Antibody Fv designs against a Bacteroidota carrier domain

Target, a carrier domain-containing protein from a Bacteroidota bacterium: MSDKLKIEEALFAYVKENTYKETDSLTADTMLFVEGIFDSMGFALLLDHLEEAFGVSPDDDDLVEENFESINAIVAFIEKKRLSDS

Starting Fv, heavy and light variable domains: VH: QVQLVQSGAEVKKPGASVKVSCKASGYTSTKSKMSWVRQAPGQGIEWMGWIRLDNGETNYAQKVQGRVTMTTDRSTSTAYMDLRSLRSDDTAVYYCARSGRDKNGKRRRLSAMAVWGQGTTVTVSS VL: DVVMTQSPLSLPVTLGQPASISCRSSQSDLTIVQQFLINWFQQRPGQSPRRLIYKMYYRDSGVPDRFSGSGSGTDFTLKISRVEAEDVGFYYCMQSPNGLYTFGGGTKVEIK

Predicted starting complex, target first:
């Protein structure tokens, strides 16, 4: 299983465990904040999880919608951040 | 631990310029931004702009655009704010404030205005 | 063009009681990520400002746990669960979307 697929699988598990919303229709392109899967506290907890599970920590300049809006976006952010930090 | 030490108080006449320095006395992150703000007597805090310490990129508040230049000298770990064409309403305490990382446990995010200088009083009077 | 409006302008409080300071952004279309970039600063009399809360929820090192931040949409709140004498001073919110920083007008906290 590729590193990207392992990250994606872990994020699906995290999102399913950390929302009150129904996740049966969750996809990697689901707009997590627009669809109410996470609110601002959910975002704070997501960022904590990214540091614990993947060793990535967004700087203020990383805090843009395109980095976090979906599971696909977060996977891309993790990969980009690991490359620039290594 | 990082400390920011600013230059001393200045008294200027209208039309003059002032250059305030802000020296980091500890280890400085290369991606950090140094913000400059000011506080007029009895007033709130007004942001003037920031400079990115690693590449010199600047972003200035509209109110001071055209009158301010922010620079950095990496060899001395010092940032500068030069305000030109001074007016009496530029009388204020000027602060530098640098982005920093929170080292509390697992959070290492670079975030704005974590560390502040002691302030530099600039008085503009005729 | 963003304005951060704080209320109240003056907040007399009784020692040991809770206090709440509000900050409202004039930008009505803030995303969750933009809402997250709200910060709170304390300025004690005669001192430089110091950061209390960053990224809406996170206390800076050395900030007592009686301080907490929250918010949604355009409305943000700093709470002090039990006011102490050392909490006297001015409090400012600041929002930093798109690399532009905007401070609120300030709230004076004083003991009555």
């Amino acid at each position: 299983m590729s590193d990207k697929l392992k990250i994606e699988e872990a994020l699906f598990a995290y999102v399913k465990e950390n929302t009150y919303k129904e996740t049966d229709s969750l996809t990697a392109d689901t707009m997590l904040f627009v669809e109410g899967i996470f609110d601002s506290m959910g975002f704070a907890l997501l960022l904590d999880h990214l540091e614990e599970a993947f060793g990535v920590s967004p700087d203020d300049d990383d805090l843009v919608e395109e980095n976090f809006e979906s599971i696909n976006a977060i996977v891309a952010f993790i990969e980009k951040k690991r490359l620039s930090d290594s | 631990q990082v400390q920011l030490v600013q230059s001393g108080a200045e008294v200027k006449k209208p039309g003059a310029s002032v250059k305030v320095s802000c020296k980091a006395s500890g280890y400085t992150s290369t991606k950090s931004k140094m913000s400059w703000v000011r506080q007029a007597p009895g007033q709130g805090i007004e942001w003037m702009g920031w400079i990115r310490l690693d590449n010199g990129e600047t972003n200035y508040a509209q109110k001071v655009q055209g009158r301010v230049t922010m620079t950095t000298d990496r060899s001395t770990s010092t940032a500068y704010m030069d305000l030109r064409s001074l007016r009496s309403d530029d009388t204020a305490v000027y602060y530098c404030a640098r982005s920093g990382r929170d080292k509390n446990g697992k959070r290492r995010r670079l975030s704005a205005m974590a560390v502040w200088g002691q302030g530099t009083t600039v008085t503009v009077s005729s | 063009d963003v304005v951060m409006t704080q209320s109240p302008l003056s907040l007399p409080v009784t020692l040991g009681q809770p206090a709440s300071i509000s900050c409202r952004s004039s930008q009505s279309d803030l995303t969750i990520v933009q809402q997250f970039l709200i910060n709170w600063f304390q300025q004690r009399p005669g001192q430089s400002p110091r950061r209390l809360i960053y990224k809406m929820y996170y206390r800076d090192s050395g900030v007592p746990d009686r301080f907490s931040g929250s918010g949604s949409g355009t409305d943000f709140t700093l709470k002090i669960s039990r006011v102490e004498a050392e909490d006297v001073g001015f409090y400012y919110c600041m929002q930093s979307p798109n690399g532009l920083y905007t401070f609120g007008g300030g709230t004076k906290v004083e003991i009555k």

The site combined a largely hydrophobic patch (Phe33, Phe43, Ala44, Leu47, Leu63 and Val64) with acidic residues including Asp48, Asp59, Asp60, Asp61 and Glu65. In the starting Fv, light CDR1 covered the patch, light CDR2 lay along the helix from Ser40 to Asp48, and heavy CDR3 ran past Asp59 and Asp60. Binder residues are always labelled heavy or light and numbered sequentially along each chain; unlabelled residues are the target's.

All structures and binding outcomes here were computed, and none was measured. Each design was built on and compared with the baseline, the best design up to that point.

Light Val33Ile/Gln34Thr was predicted to boost binding. Light Ile33 kept the valine's contacts with Phe43, Leu63, Val64 and Glu65 and also reached Phe33 and Phe68, plausibly filling the hydrophobic patch better. Light Thr34 grazed Leu63, whereas the glutamine had had no lasting partner, and heavy Ser111 gained a hydrogen bond to Asp60. The swaps' separate shares were unknown, and both entered the baseline.

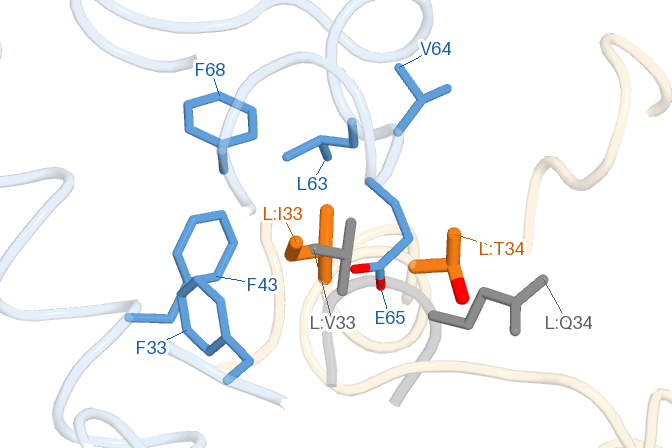
Light Val33Ile/Gln34Thr beside Phe33, Phe43, Leu63 and Phe68, with old side chains gray, new ones orange and target residues blue. Throughout, dashed lines are the polar contacts of just the one model drawn; some don't hold up in repeat predictions, and the text doesn't count them.

Heavy Ala112Val with light Ile32Val was much less likely to bind, by the model. Light Val32 kept the isoleucine's neighbours, Phe33, Asp39 and Ser40. Heavy Val112, in CDR3, retained its backbone hydrogen bond to Asp60 but now also pressed against that residue, while heavy Ser111 lost its bond there. Crowding around Asp60 was one possible cause.

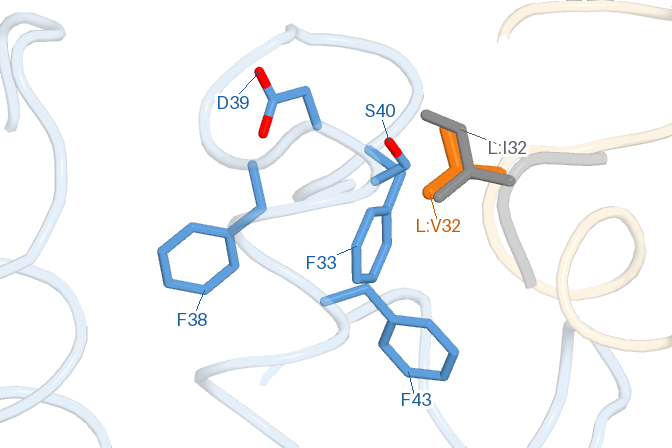
Light Ile32Val near Phe33, Asp39 and Ser40.

Heavy Ser111Ala with light Tyr58Pro/Ser96Val was expected to be a far weaker binder. Heavy Ala111 lacked the hydroxyl that had bonded to Asp60, and light Val96, in CDR3, set a nonpolar group against that carboxylate. Light Pro58, in CDR2, gave up the tyrosine's hydrogen bonds to Asp48 and the Ala44 backbone and may have reshaped its loop. Any of these could have contributed.

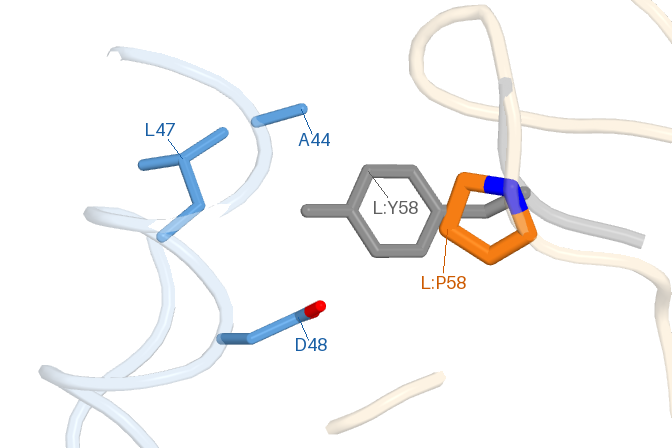
Light Tyr58Pro near Ala44, Leu47 and Asp48.

Heavy Ala112Pro with light Ile33Val was predicted to diminish binding sharply. Proline has no backbone NH, and heavy Pro112 rested against Asp60 without the alanine's hydrogen bond; the bond from heavy Ser111 vanished too. Light Val33 touched the same residues as the isoleucine, so suspicion fell more on the heavy swap.

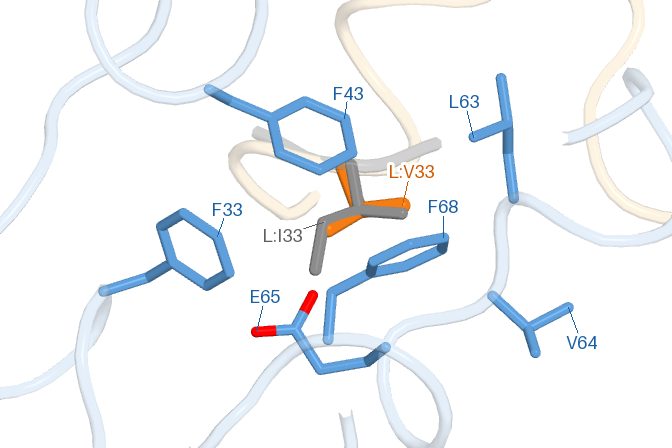
Light Ile33Val among Phe33, Phe43, Leu63 and Phe68.

Light Tyr57Gln, a lone swap in CDR2, was expected to hurt. The tyrosine had hydrogen-bonded to Ser40 and lain across Met41 and Ala44, whereas glutamine only brushed Ala44. Light Phe36 also lost touch with Leu47. A flexible polar chain seemed a poor substitute for a ring against this helix.

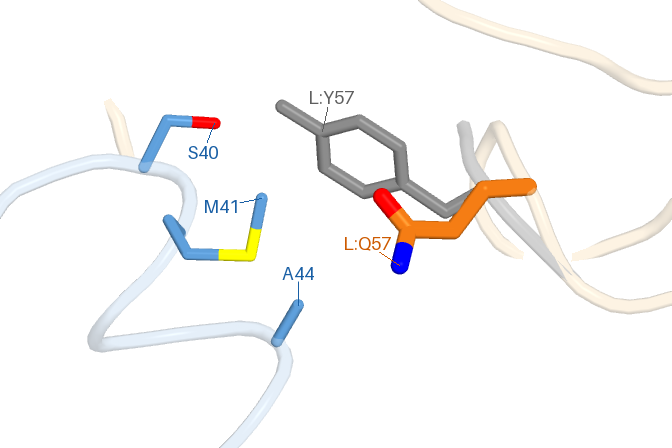
Light Tyr57Gln beside Ser40, Met41 and Ala44.

With heavy Arg101Ser and light Tyr57Trp, the model found binding less likely. Neither residue at heavy 101 engaged the target consistently. Light Trp57 covered Ser40, Met41 and Ala44 but did not hydrogen-bond to Ser40, though light Gln35 began to. Light Phe36 again lost Leu47. Ring surface alone may not have replaced tyrosine's particular shape and hydroxyl.

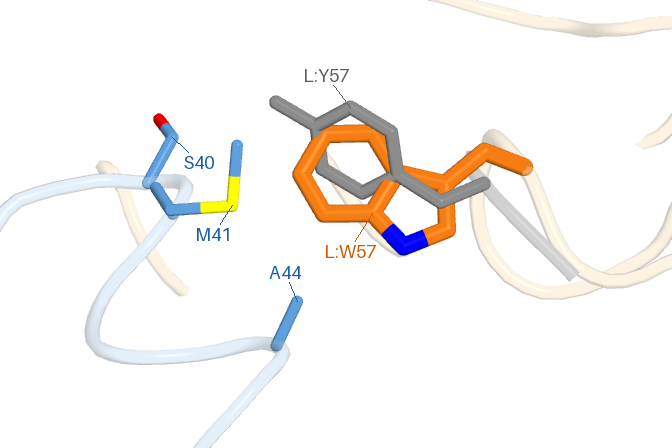
Light Tyr57Trp beside Ser40, Met41 and Ala44.

Heavy Lys106Arg with light Ile32Pro/Phe36Gly gave a weaker predicted binder. The heavy CDR3 swap lost only a faint touch on Glu51, and light Pro32 kept the isoleucine's partners. The conspicuous change was at light 36, where the ring had nestled against Phe43, Ala44, Leu47 and Leu63 and glycine hardly reached Leu63.

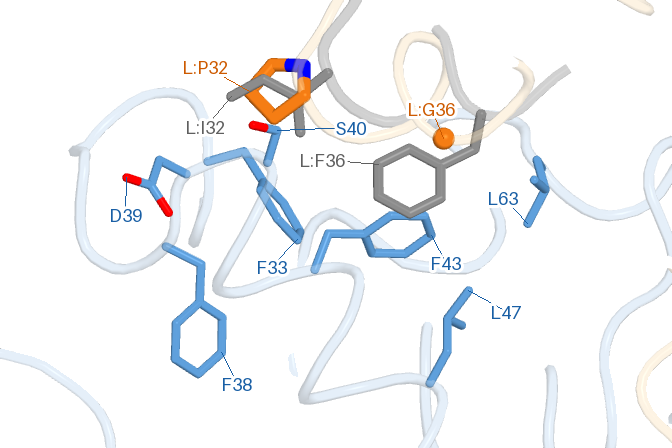
Light Ile32Pro/Phe36Gly near Phe33, Phe43, Leu47 and Leu63.

Light Phe36Gly by itself was also predicted to diminish binding. The ring's hydrophobic contacts went, along with the heavy Ser111 bond to Asp60 and the contacts of light Lys55 with Pro58 and Leu63. This swap was thus enough for a predicted loss, probably because it uncovered nonpolar surface and loosened the neighbouring loops.

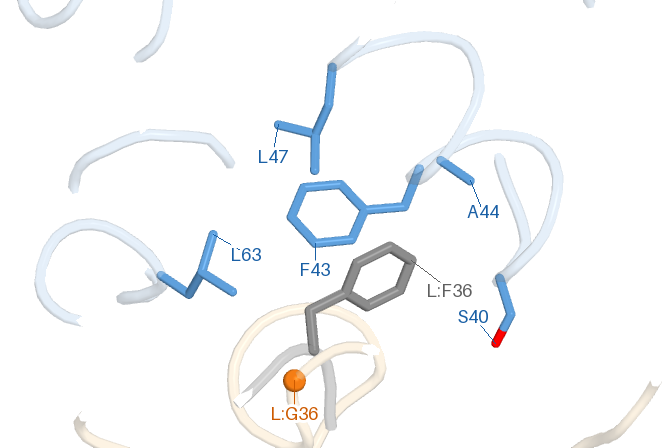
Light Phe36Gly facing Phe43, Ala44, Leu47 and Leu63.

Heavy Leu110Gly with light Tyr57Ser/Tyr101Leu was expected to hurt. Heavy Leu110, in CDR3, had leaned on Asp59 and made a backbone-to-backbone hydrogen bond with Asp60; glycine merely skimmed both. Light Ser57 lost the tyrosine's hold on the helix, echoing the glutamine. Light 101, in CDR3, stayed clear of the target, making the other swaps likelier causes.

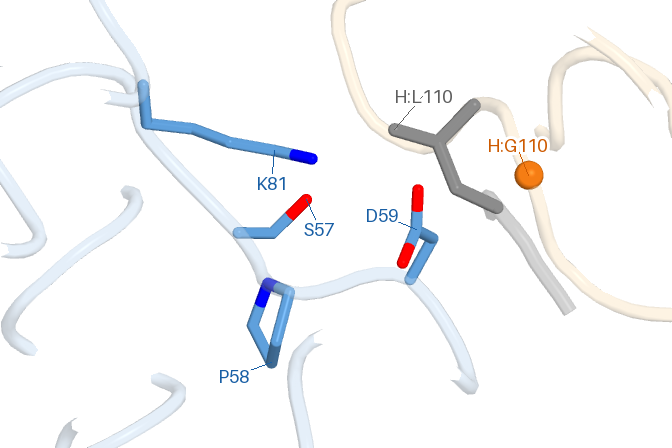
Heavy Leu110Gly near Ser57, Pro58 and Asp59.

Light Tyr101Ile left predicted binding essentially unchanged. Neither side chain made lasting contact with the target, which fitted a position outside the working interface. The baseline kept its tyrosine.

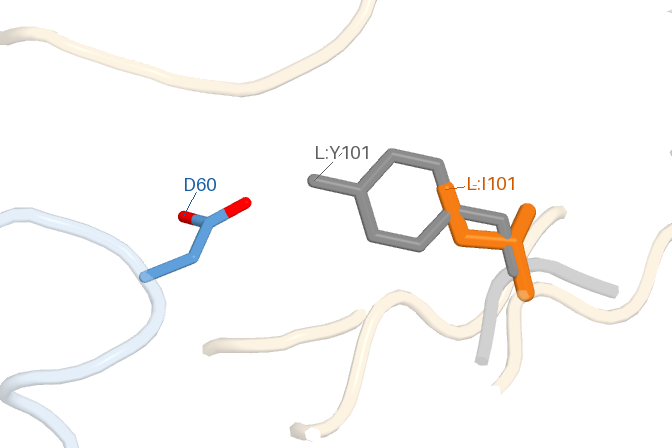
Light Tyr101Ile and the target's Asp60.

Heavy Leu110Tyr with light Phe36Tyr was far less likely to bind, by the model. Light Tyr36 kept the phenylalanine's contacts, although it brought a hydroxyl to a nonpolar patch. Heavy Tyr110 still met Asp59, but its backbone bond to Asp60 was gone, as was the bond from heavy Ser111. The bulky ring may have shifted heavy CDR3.

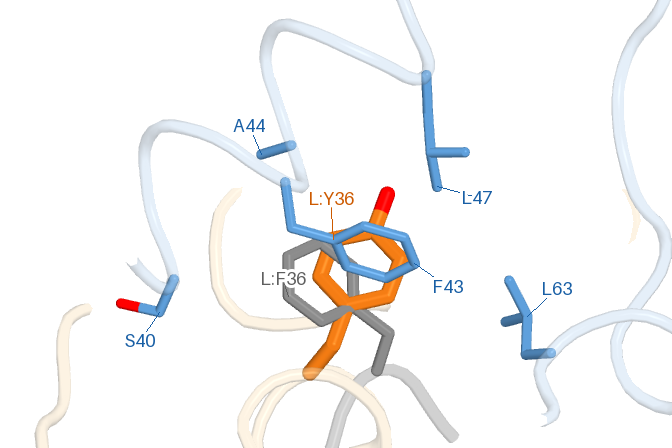
Light Phe36Tyr facing Phe43, Ala44, Leu47 and Leu63.

A large drop in binding was predicted for heavy Lys33Pro/Leu110Tyr with light Leu37Phe. Proline at heavy 33, in CDR1, removed the salt bridge to Asp61. Heavy Tyr110 touched Asp60 instead of Asp59, and heavy 110, 111 and 112 all lost their hydrogen bonds to Asp60. Light Phe37 kept the leucine's contacts with Asp60 and Leu63. The damage thus seemed concentrated along the acidic stretch.

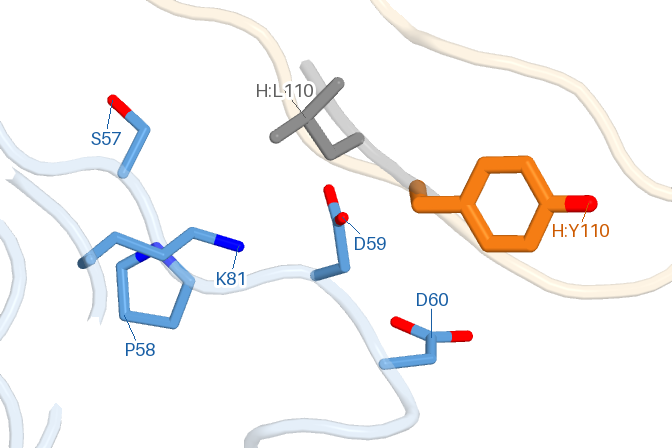
Heavy Leu110Tyr near Pro58, Asp59 and Asp60.

Heavy Arg108Asn, in CDR3, made no appreciable difference to predicted binding. The arginine had bonded to Glu51 through its own backbone, and asparagine did likewise while adding Ser57. A backbone contact could explain why the side chain mattered little. The swap was not kept.

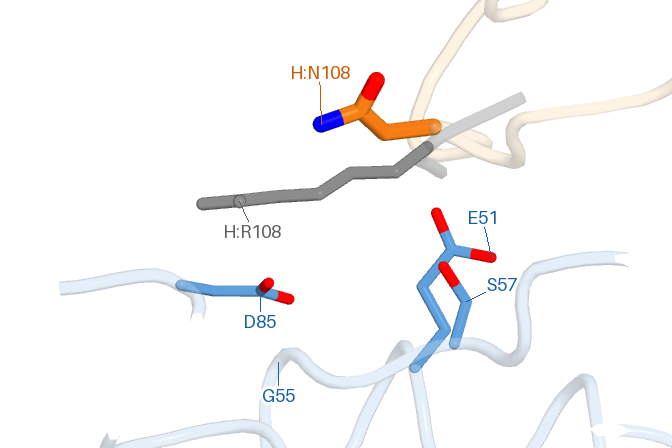
Heavy Arg108Asn near Glu51 and Ser57.

Heavy Leu110Tyr with light Thr31Arg was expected to be a much weaker binder. Light Arg31, in CDR1, replaced the threonine's hydrogen bond to Glu65 with a salt bridge, ordinarily a reasonable exchange. However, heavy Tyr110 and heavy Ser111 again lacked their bonds to Asp60. Heavy Leu110Tyr had now accompanied a large predicted loss with different partners, implicating it without isolating it.

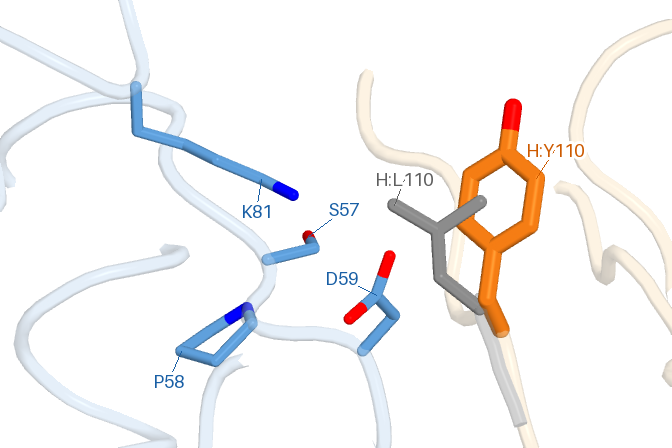
Heavy Leu110Tyr near Ser57, Pro58 and Asp59.

Light Met56Leu, in CDR2, was expected to help. Both residues only grazed Ser40. Elsewhere, heavy Arg109 gained a hydrogen bond to the Leu47 backbone and light Lys55 let go of Pro58. These contacts did not clearly explain the gain, though leucine may have steadied the loop. This design became the baseline.

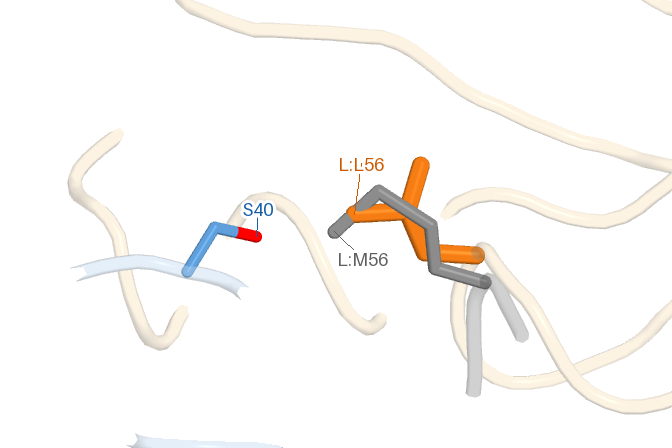
Light Met56Leu beside Ser40.

On that baseline, light Ile32Pro/Phe36Gly was predicted to diminish binding. Light Pro32 again preserved the contacts with Phe33, Asp39 and Ser40, while light Gly36 abandoned Ser40, Phe43, Ala44 and Leu47. Given the earlier result for glycine alone, the missing ring was the likelier cause.

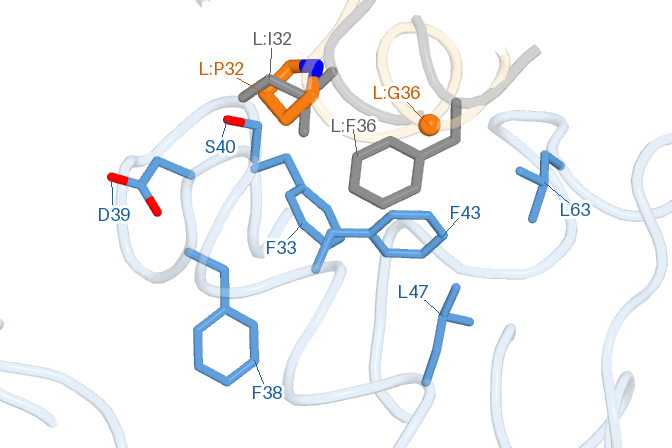
Light Ile32Pro/Phe36Gly near Phe33, Ser40, Phe43 and Leu47.

Light Ile33Trp was expected to hurt badly. Tryptophan kept most of the isoleucine's neighbours but lost Leu63 and extended to Glu69. Nearby, light Thr31 lost its hydrogen bond and contact with Glu65, and heavy Arg109 lost a salt bridge to Glu51. The indole was probably too large for this spot and displaced light CDR1.

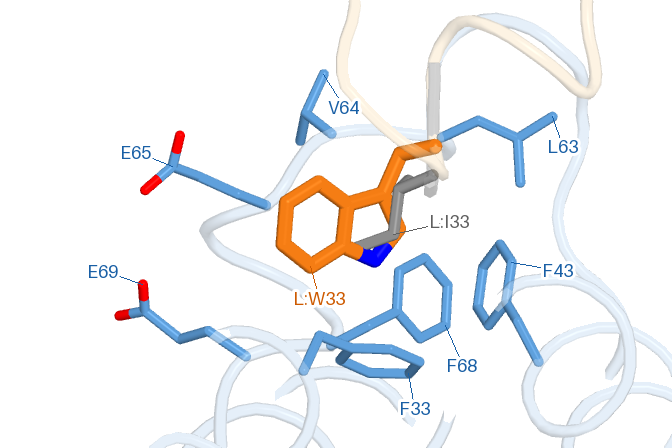
Light Ile33Trp among Phe33, Phe43, Leu63, Glu65 and Glu69.

Heavy Lys33Arg/Arg109Glu with light Tyr58Phe was more likely to bind, by the model. Heavy Arg33 maintained the salt bridge to Asp61. Heavy Glu109, in CDR3, forfeited the arginine's contacts with Leu47 and salt bridges to Asp48 and Glu51, and light Phe58 rested on Ala44 without the tyrosine's hydrogen bonds. Heavy Leu110 lost its backbone bond to Asp60, but light Ser96 gained a hydrogen bond to that residue and light Lys55 returned to Pro58. With so much polar contact lost, the gain was not readily explained, and no single swap could be credited. All three were kept.

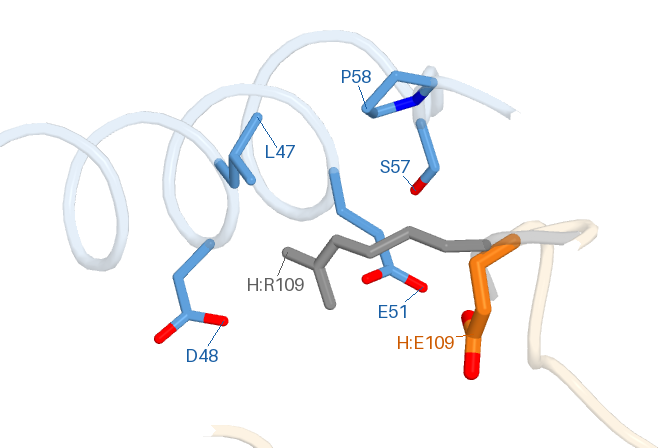
Heavy Arg109Glu near Leu47, Asp48 and Glu51.

That design was the best overall, carrying heavy Lys33Arg/Arg109Glu and light Val33Ile/Gln34Thr/Met56Leu/Tyr58Phe. It was predicted to bind far better than the starting Fv, and its interface was modelled with confidence.

Final Fv: VH: QVQLVQSGAEVKKPGASVKVSCKASGYTSTKSRMSWVRQAPGQGIEWMGWIRLDNGETNYAQKVQGRVTMTTDRSTSTAYMDLRSLRSDDTAVYYCARSGRDKNGKRRELSAMAVWGQGTTVTVSS VL: DVVMTQSPLSLPVTLGQPASISCRSSQSDLTIITQFLINWFQQRPGQSPRRLIYKLYFRDSGVPDRFSGSGSGTDFTLKISRVEAEDVGFYYCMQSPNGLYTFGGGTKVEIK

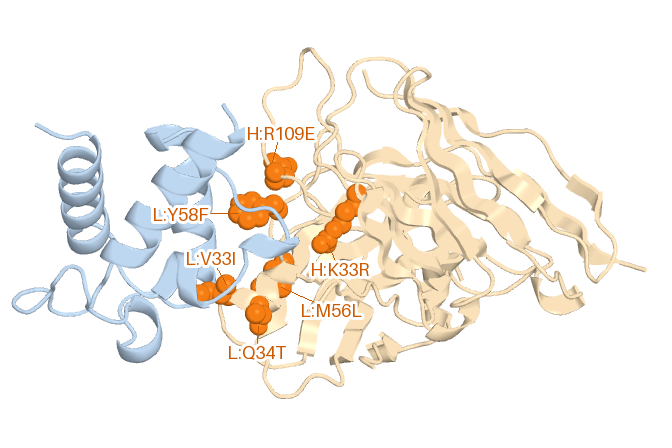
The whole final complex, with the target pale blue, the binder pale orange and side chains that differ from the start as orange spheres.

The predictions favored a binder whose light chain covered the hydrophobic patch with well-fitted side chains. That meant a branched aliphatic residue such as isoleucine at light 33, between Phe33, Phe43 and Leu63, and phenylalanine at light 36, over Phe43, Ala44 and Leu47. Tyrosine at light 57 supplied both a ring for Met41 and Ala44 and a hydroxyl for Ser40. Leucine was preferred to methionine at light 56, despite little direct contact.

Along the acidic residues, the favored designs had a positive side chain at heavy 33 for Asp61, leucine at heavy 110 against Asp59, threonine at light 31 for Glu65, and a hydrogen-bond donor for Asp60, which in the final design was light Ser96. Salt bridges to Asp48 and Glu51 appeared dispensable, and heavy 108 and light 101 tolerated the lone swaps tried.

The predictions argued most directly against tryptophan at light 33, glycine at light 36 and glutamine at light 57. Evidence from combined swaps also suggested avoiding tyrosine at heavy 110 and valine or proline at heavy 112, where extra bulk or an altered backbone appeared to disturb the fit around Asp60.